# Fitting a helical minibinder to an ArsR/SmtB metalloregulator

A surface crowded with arginines and small polar side chains poses an awkward chemical problem. These groups are comfortable in water, and a binder that covers them has to replace the interactions it takes away. Such was the site on this target, an ArsR/SmtB family metalloregulatory transcription factor from Actinomycetota.

Target sequence: MMPHNARPVHEAKAVLFRVLGHPARVRILEILADGEQSVGALQAALGLDSSGTSQHLAALRRVGVVESRRAGTSVFYRVDDPRVFDLLSAGRDIIGRRLTTEQSMLVDLRN

Starting minibinder, 76 residues: PPSSLDEETEERVFDAMYRAIKRAQAAGEDLEDAFDATFQSIVASLRAAGIKVTDEVLDQLIDISDAVYRRVYGLN

A model of the two together, with the target as the first chain:
């Protein structure tokens, strides 16, 4: 039986955005856009120790944007709902309008 | 030394985290900051108790944090 969310949707959305509003967490999601990654790979890419990396993963897991899988002694993380990447893409597009005025247009020209 | 937390220790960690989050909630504090701070406080406490904080222990803490979150927000 799936649990029911007891709080209003706008409050749940605010929590989601608050969790996503951390550079390390955005970076984790960007890395996971290329597929499942081990915790060790995420640690290396972030330049954080294991407990710091796990703290960010705990936050992302709580809001449902990542899930884990254990394989032997390794733990892997993936994004189960790829709509989170659409959200990040929308954020990039908003930023890109401002960057378009500031000579960051090369990303847009390449597309 | 064990590579993971036993069930009794997991229950104690859950209870400690839950109480910390409920205390923060009652105080009107930002709960996401409270979750982050409590995660690190639990790691520090386990280390002080001589428990090696392995990747498996960290994975258990992530599961516990999620369970506390669900309990606090009534997501059962």
């Amino acid at each position: 039986m799936m649990p029911h969310n007891a709080r209003p949707v706008h409050e749940a959305k605010a929590v989601l955005f608050r969790v996503l509003g951390h550079p390390a967490r955005v970076r984790i999601l960007e890395i996971l856009a290329d597929g499942e990654q081990s915790v060790g790979a995420l640690q290396a890419a972030l330049g954080l120790d294991s407990s710091g990396t796990s703290q960010h993963l705990a936050a992302l897991r709580r809001v449902g944007v990542v899930e884990s899988r254990r394989a032997g002694t390794s733990v892997f993380y993936r994004v189960d709902d790829p709509r989170v990447f659409d959200l990040l893409s929308a954020g990039r597009d908003i930023i890109g309008r401002r960057l378009t005025t500031e000579q960051s247009m090369l990303v847009d020209l390449r597309n | 030394p064990p590579s993971s937390l036993d069930e009794e220790t997991e229950e104690r960690v859950f209870d400690a985290m839950y109480r910390a989050i409920k205390r923060a909630q009652a105080a009107g504090e930002d709960l996401e900051d409270a979750f982050d701070a409590t995660f690190q406080s639990i790691v520090a406490s386990l280390r002080a108790a001589g428990i090696k904080v392995t990747d498996e222990v960290l994975d258990q803490l992530i599961d516990i944090s999620d369970a506390v979150y669900r309990r606090v927000y009534g997501l059962n």

All structures and binding changes here were computed predictions, not measurements. Each design was made from the best one so far, called the parent, and compared with it.

## Helix 3 and the target's strands

The starting binder met the target mainly through helices 2 and 3. The first edit, Asp59→Leu, replaced a helix 3 residue that formed a salt bridge with target Arg70 and rested against target Val75. Under this edit, interaction with the target was predicted to be disfavoured, and the parent stayed. Leucine kept the Val75 contact but could not pair with the arginine, which suggested that the charge was the useful part.

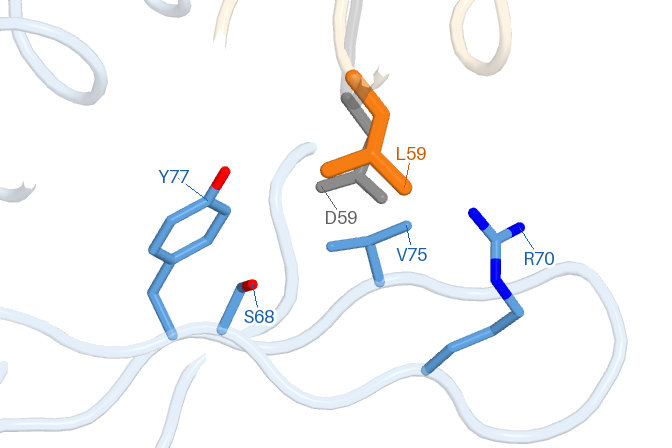
Asp59→Leu, with the old side chain in gray, the new one in orange, and target Ser68, Arg70, Val75 and Tyr77 in blue. In every panel, a dashed line is a polar contact in that particular model; only those that persist from model to model count as bonds in the text.

The next design combined Leu58→Phe and Asp63→Pro. The leucine had lain across target Ser50, Ser51 and Ser54, and the aspartate had paired with target Arg61. The expected effect on affinity was detrimental, so both were dropped. Phe58 covered the same serines, but Pro63 only grazed Arg61, and binder Asp59 traded its Arg70 bridge for a hydrogen bond to target Tyr77. Lost charge pairs and a proline within a helix were plausible causes, though neither edit was tested alone.

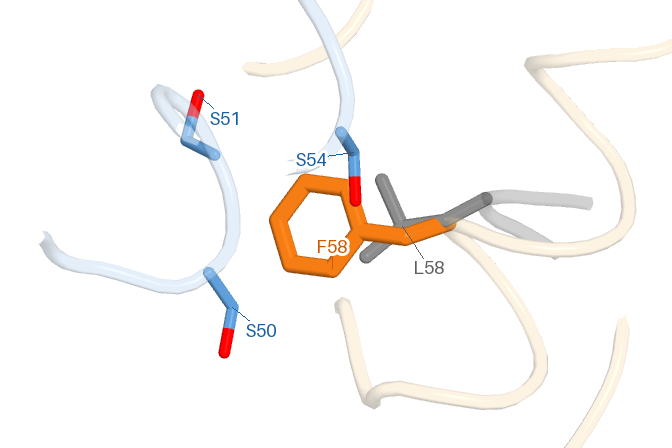
Leu58→Phe beside target Ser50, Ser51 and Ser54.

## The centre of the interface

Phe35→Ser removed a helix 2 ring that lay against target Arg62. Modelled binding after this edit was far worse than the parent's, and it was discarded. The binder could no longer be placed reliably, so there were no new contacts to read. An aromatic ring offers arginine a broad face to lie on, which serine presumably could not replace.

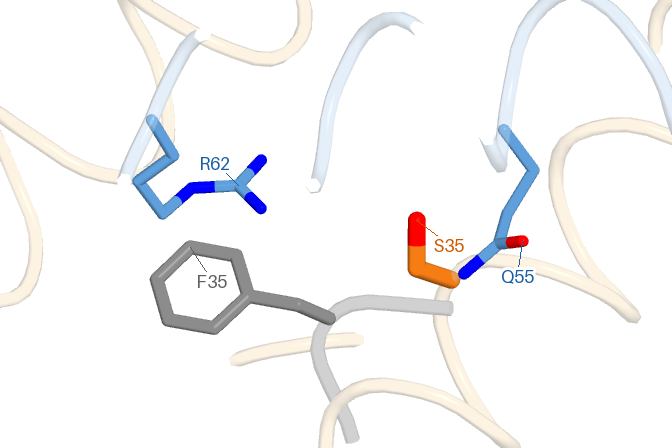
Phe35→Ser with target Gln55 and Arg62.

Asp36→Tyr, Asp55→Gln and Ile62→Trp came together. Asp36 had bridged target Arg25 and Arg62 and touched Gln55, Asp55 had hardly reached target Ser50 and Arg70, and Ile62 had nestled among target Ser54, Ala58 and Arg61. The predicted effect was much weaker binding, and the parent stood. No dependable complex emerged. Losing a central acid or forcing in a bulky indole could each have been responsible.

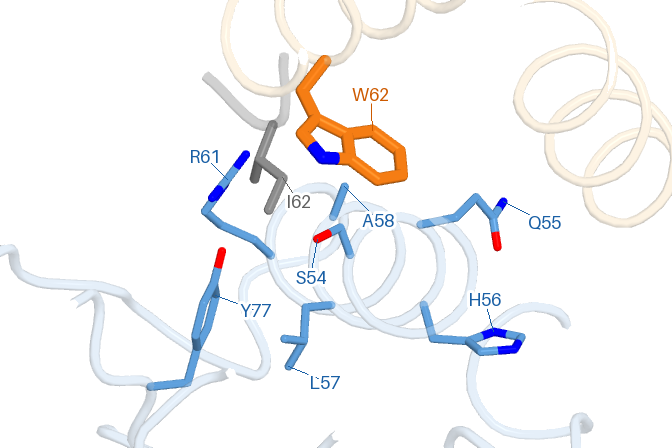
Ile62→Trp among target residues including Ser54, Ala58, Arg61 and Tyr77.

## Helix 1

Glu7→Asp and Glu10→Gln altered binder residues that had no persistent contact with the target. In the prediction, the pair appeared inconsequential for binding and was not carried forward. The new side chains made no lasting contact either, which probably explained the indifference.

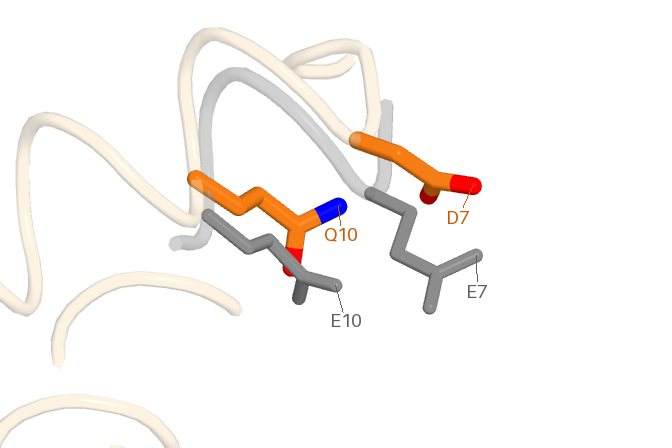
Glu7→Asp and Glu10→Gln, with no target residue near enough to be drawn.

## Around target Arg62 and the target's amino terminus

Another design joined Phe35→Gln, Asp66→Glu and Tyr69→Phe. Both old rings had leaned on target Arg62, Tyr69 had also hydrogen-bonded to target Arg7, and Asp66 had paired with target Arg61. Carrying these edits, the binder was predicted to be far weaker than the parent, and the set was dropped. Its position on the target was uncertain. The missing ring at 35 was a suspect, given the serine result, but the design could not separate the three changes.

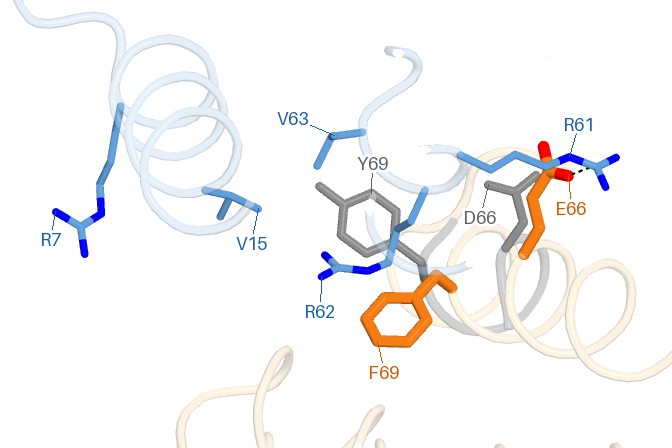
Tyr69→Phe and Asp66→Glu with target Arg7, Val15, Arg61, Arg62 and Val63.

Toward the binder's carboxyl end came Ser65→Gln, Tyr73→Glu and Leu75→Trp. Ser65 had hydrogen-bonded to target Arg62, while Tyr73 and Leu75 had rested on target Arg7 and Pro3, respectively. Under these edits, the computed interaction was disfavoured, and none was kept. Gln65 preserved the hydrogen bond and Glu73 made a salt bridge with Arg7, but Trp75 merely brushed target His4, and binder Gln40 lost a hydrogen bond to target Ser51. The new charge pair apparently did not make up for what was lost.

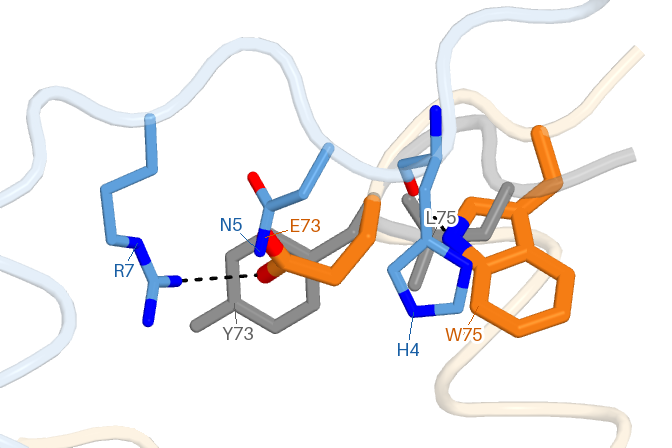
Leu75→Trp and Tyr73→Glu near target His4, Asn5 and Arg7, with the old binder laid onto the new pose.

Phe35→Tyr added a hydroxyl to the ring lying on target Arg62. Predicted binding afterwards was on par with the parent's, so phenylalanine remained. Tyr35 made the same contact, and binder Tyr73 picked up a hydrogen bond to target Arg7. Set beside the serine result, this suggested that the ring mattered and the hydroxyl was simply tolerated.

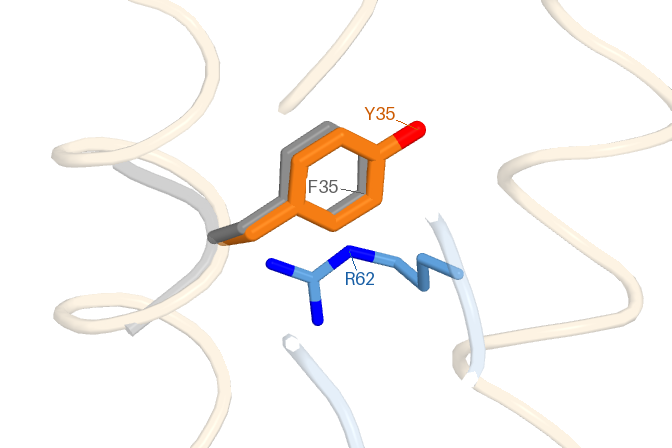
Phe35→Tyr beside target Arg62.

## The flanking loops

Asp30→Gly and Leu75→Pro changed two binder loop residues, the first salt-bridged to target Arg18 and the second in contact with target Pro3. The expected effect was that binding became much weaker, and the pair was set aside. There was no trustworthy docked arrangement to inspect. Glycine removed a charge, and both edits changed backbone preferences, so either might have loosened the rim of the interface.

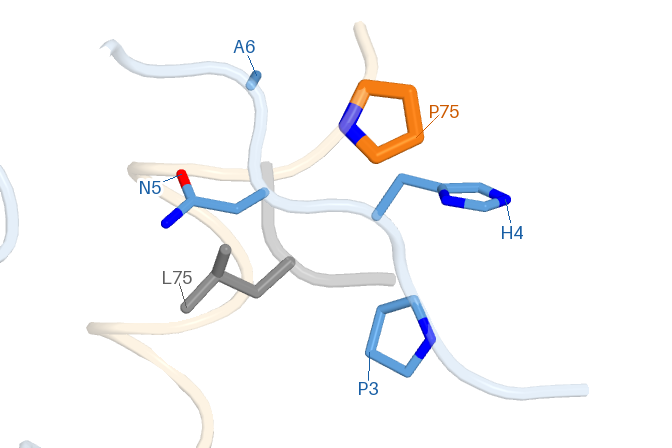
Leu75→Pro near target Pro3, His4, Asn5 and Ala6, with the variant laid onto the earlier design's pose.

## Along the target helix from Arg61 to Ser51

Asp66→Glu now came alone, lengthening the acid that paired with target Arg61. It appeared beneficial to predicted binding, and this design became the parent. Glu66 made the same salt bridge, so the contacts did not explain the gain, although the extra methylene may have allowed an easier geometry. Any benefit had been hidden when this edit travelled with Phe35→Gln and Tyr69→Phe.

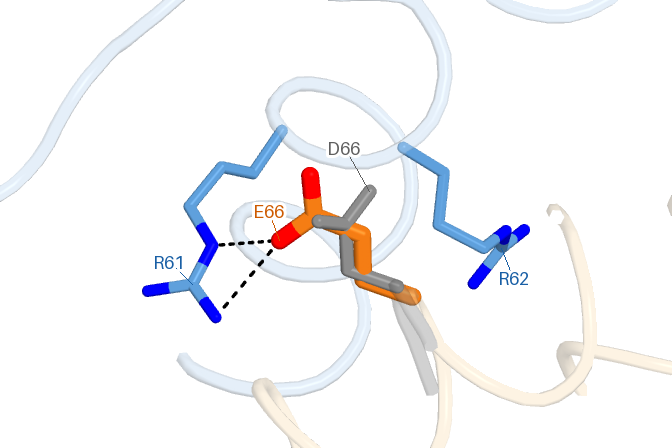
Asp66→Glu with target Arg61 and Arg62.

Gln40→Met replaced a helix 2 amide that hydrogen-bonded to target Ser51, at both backbone and side chain, and to target Gln55, against which it also lay. Carrying methionine, the binder was expected to be far weaker than its new parent, and the edit was dropped. No reliable binding mode was found. Methionine is close to glutamine in size, so the loss of hydrogen bonding seemed the likeliest cause.

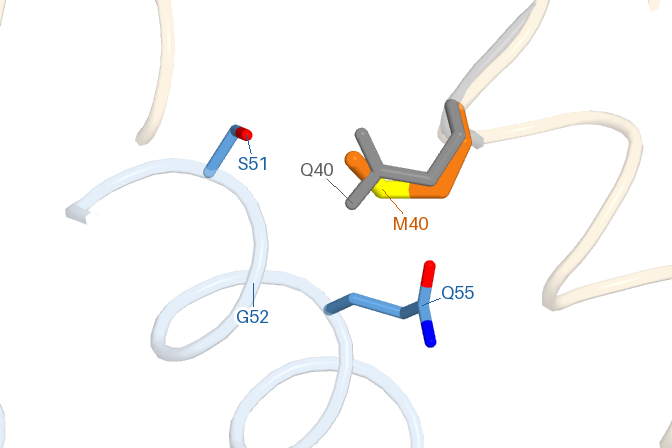
Gln40→Met near target Ser51, Gly52 and Gln55, with the variant laid onto the earlier design's pose.

Gln40→Ala changed the same amide, together with Val43→Leu, at a residue touching target Ser51, and Glu66→Ala, at the partner of target Arg61. Under this combination, the modelled interaction was strongly disfavoured, and the parent was retained. Ala40 scarcely reached target Gln55, Leu43 still met Ser51, and Ala66 touched Arg61 without a charge to offer. New hydrogen bonds elsewhere, including one from binder Asp59 to target Ser68, seemingly could not offset the polar contacts lost at 40 and 66.

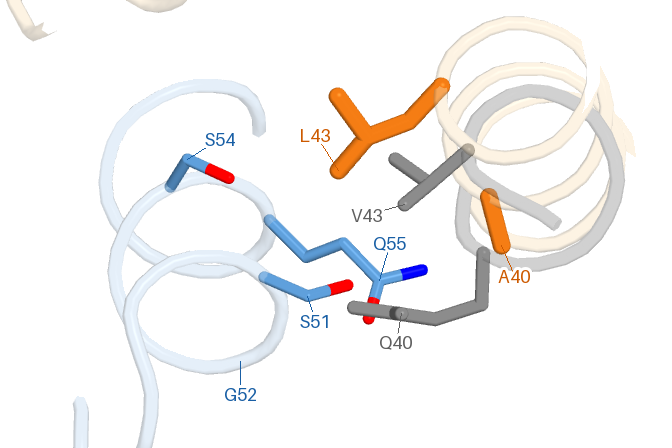
Gln40→Ala and Val43→Leu with target Ser51, Gly52, Ser54 and Gln55.

## Target Arg7 and the serine patch

Tyr73→Arg replaced the binder ring that rested against target Arg7. The computed effect on affinity was severely detrimental, so tyrosine stayed. Arg73 still touched Arg7, bringing like charges together, and binder Tyr69 lost its hydrogen bond to that residue. Repulsion was the natural reading.

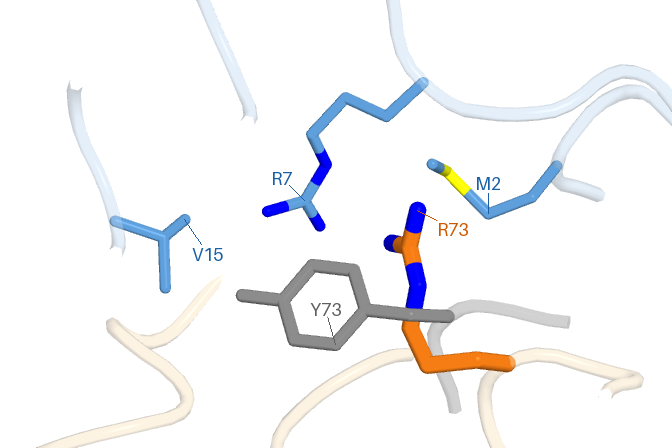
Tyr73→Arg with target Met2, Arg7 and Val15.

Gln40→Pro and Asp63→Glu changed the hydrogen-bonding partner of target Ser51 and Gln55 and a salt-bridge partner of target Arg61. Predicted binding after these edits was worse than the parent's, and neither was kept. Pro40 made only glancing contact with Ser51 and Gln55, while Glu63 switched to target Arg70. Lost hydrogen bonds at 40 again offered a reason, though the contacts did not clearly show why this design suffered less than the methionine one.

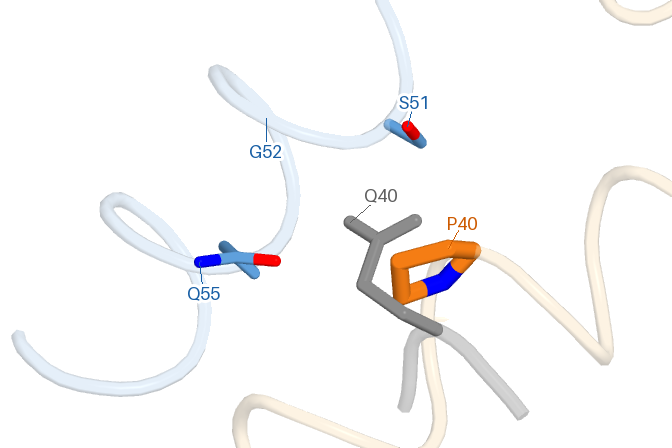
Gln40→Pro beside target Ser51, Gly52 and Gln55.

Leu58→Asp, at the residue covering target Ser50, Ser51 and Ser54, was paired with Tyr73→Arg, at the ring beside target Arg7. The predicted effect was much weaker binding, and the design was abandoned. It gave no credible placement on the target. Since Arg73 alone had already caused a large predicted loss, little could be concluded about aspartate at 58.

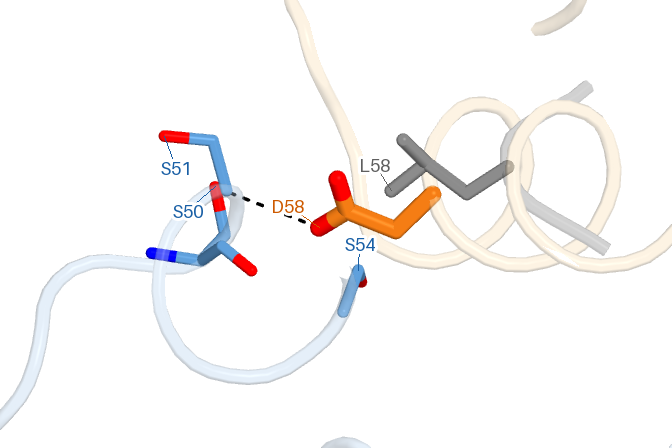
Leu58→Asp with target Ser50, Ser51 and Ser54.

## Around target Ala58

Phe35→Gln, this time by itself, exchanged the ring on target Arg62 for an amide. It appeared highly detrimental to modelled binding and was rejected. As with serine, the complex could not be defined with confidence. A longer polar side chain had done no better than a short one, whereas tyrosine had been tolerated, which strengthened the case for an aromatic ring here.

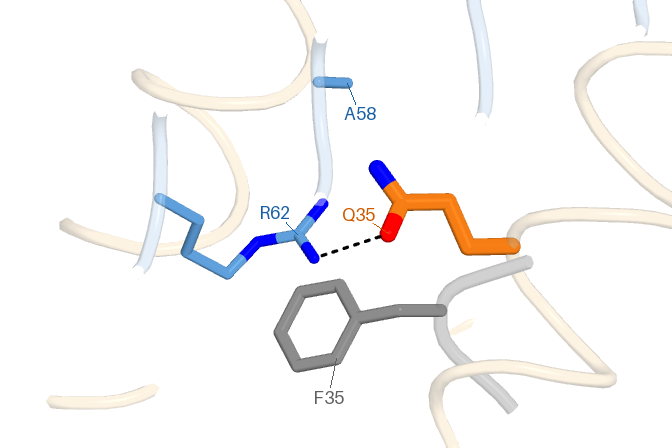
Phe35→Gln with target Ala58 and Arg62.

Ile62→Gln and Asp63→Glu altered neighbours on helix 3. The isoleucine had sat against target Ser54, Ala58 and Arg61, and the aspartate had paired with Arg61. Carrying both edits, the binder was predicted to be stronger than the parent and took its place. Gln62 stayed against Ala58 and hydrogen-bonded to target Ser54, Arg61 and Tyr77. Glu63 only skimmed target Arg61 and Arg70, while binder Asp59 gained a bridge to Arg61. The amide plausibly satisfied polar groups that isoleucine could only cover, though its contribution was not isolated.

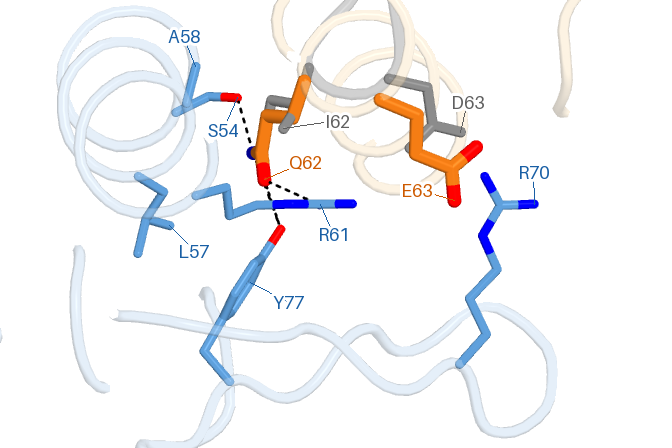
Ile62→Gln and Asp63→Glu with target Ser54, Leu57, Ala58, Arg61, Arg70 and Tyr77.

On that parent came Gln40→Arg, Gln62→Glu and Glu63→Asp. Gln40 had hydrogen-bonded to target Ser51 and Gln55, Gln62 had done so to target Ser54, Arg61 and Tyr77, and Glu63 had been scarcely engaged. Under these edits, interaction with the target was predicted to be favoured, and all three were kept. Arg40 gave up Ser51 but still hydrogen-bonded to Gln55. Glu62 kept the bonds to Ser54 and Tyr77 and formed a salt bridge with Arg61, while Asp63 bridged target Arg61 and Arg70. Better charge matching was a likely reason, and whether Arg40 helped or was merely tolerated remained open.

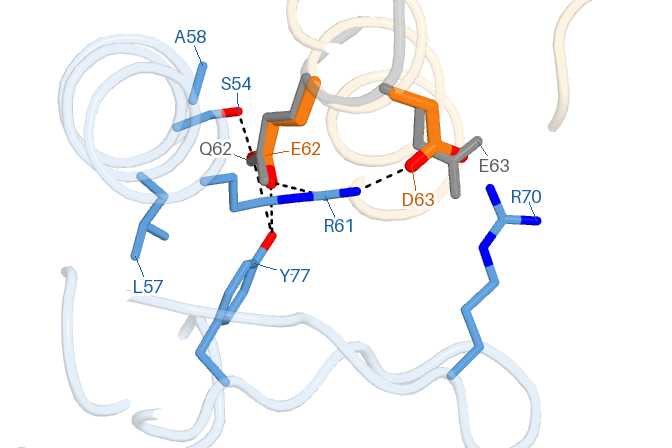
Gln62→Glu and Glu63→Asp with target Ser54, Leu57, Ala58, Arg61, Arg70 and Tyr77.

## The whole interface

That last design was the best overall, with a confidently modelled interface and far better predicted binding than the start. Its net edits were Gln40→Arg, Ile62→Glu and Asp66→Glu, position 63 having returned to aspartate.

Final sequence: PPSSLDEETEERVFDAMYRAIKRAQAAGEDLEDAFDATFRSIVASLRAAGIKVTDEVLDQLEDISEAVYRRVYGLN

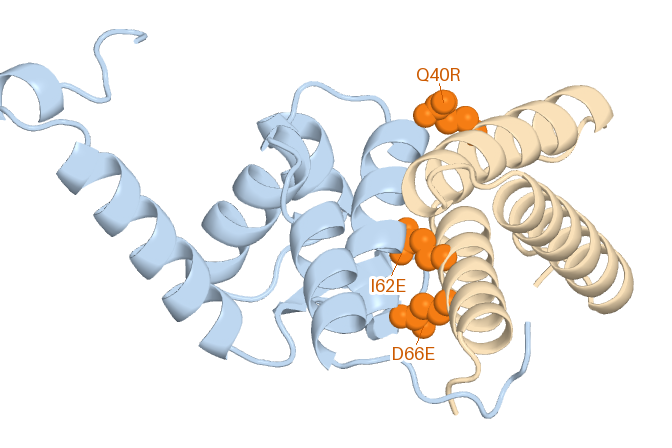
The final complex, with the target in pale blue, the binder in pale orange, and side chains that differ from the start as orange spheres.

Above all, the predictions favoured an acidic face on binder helix 3, with Asp59, Glu62, Asp63 and Glu66 gathered around target Arg61 and Arg70. At 66, glutamate was preferred to aspartate. At 62, the improved designs carried glutamine or glutamate, able to hydrogen-bond to target Ser54 and Tyr77. Binder Asp30, Glu32, Asp33 and Asp36 met another basic patch, target Arg18, Arg25 and Arg62, though none was tested individually.

The predictions also favoured an aromatic ring at binder position 35, against target Arg62, and a side chain at 40 that could hydrogen-bond to target Gln55, as glutamine and arginine did. The best design kept Phe39, Val43 and Leu58 along the target's central helix and Tyr69 and Tyr73 near the rim. The clearest things to avoid were serine or glutamine at 35, a nonpolar replacement at 40 or 59, and a positive charge at 73 beside target Arg7. Designs that introduced proline or tryptophan also lost predicted affinity, although always in the company of other edits.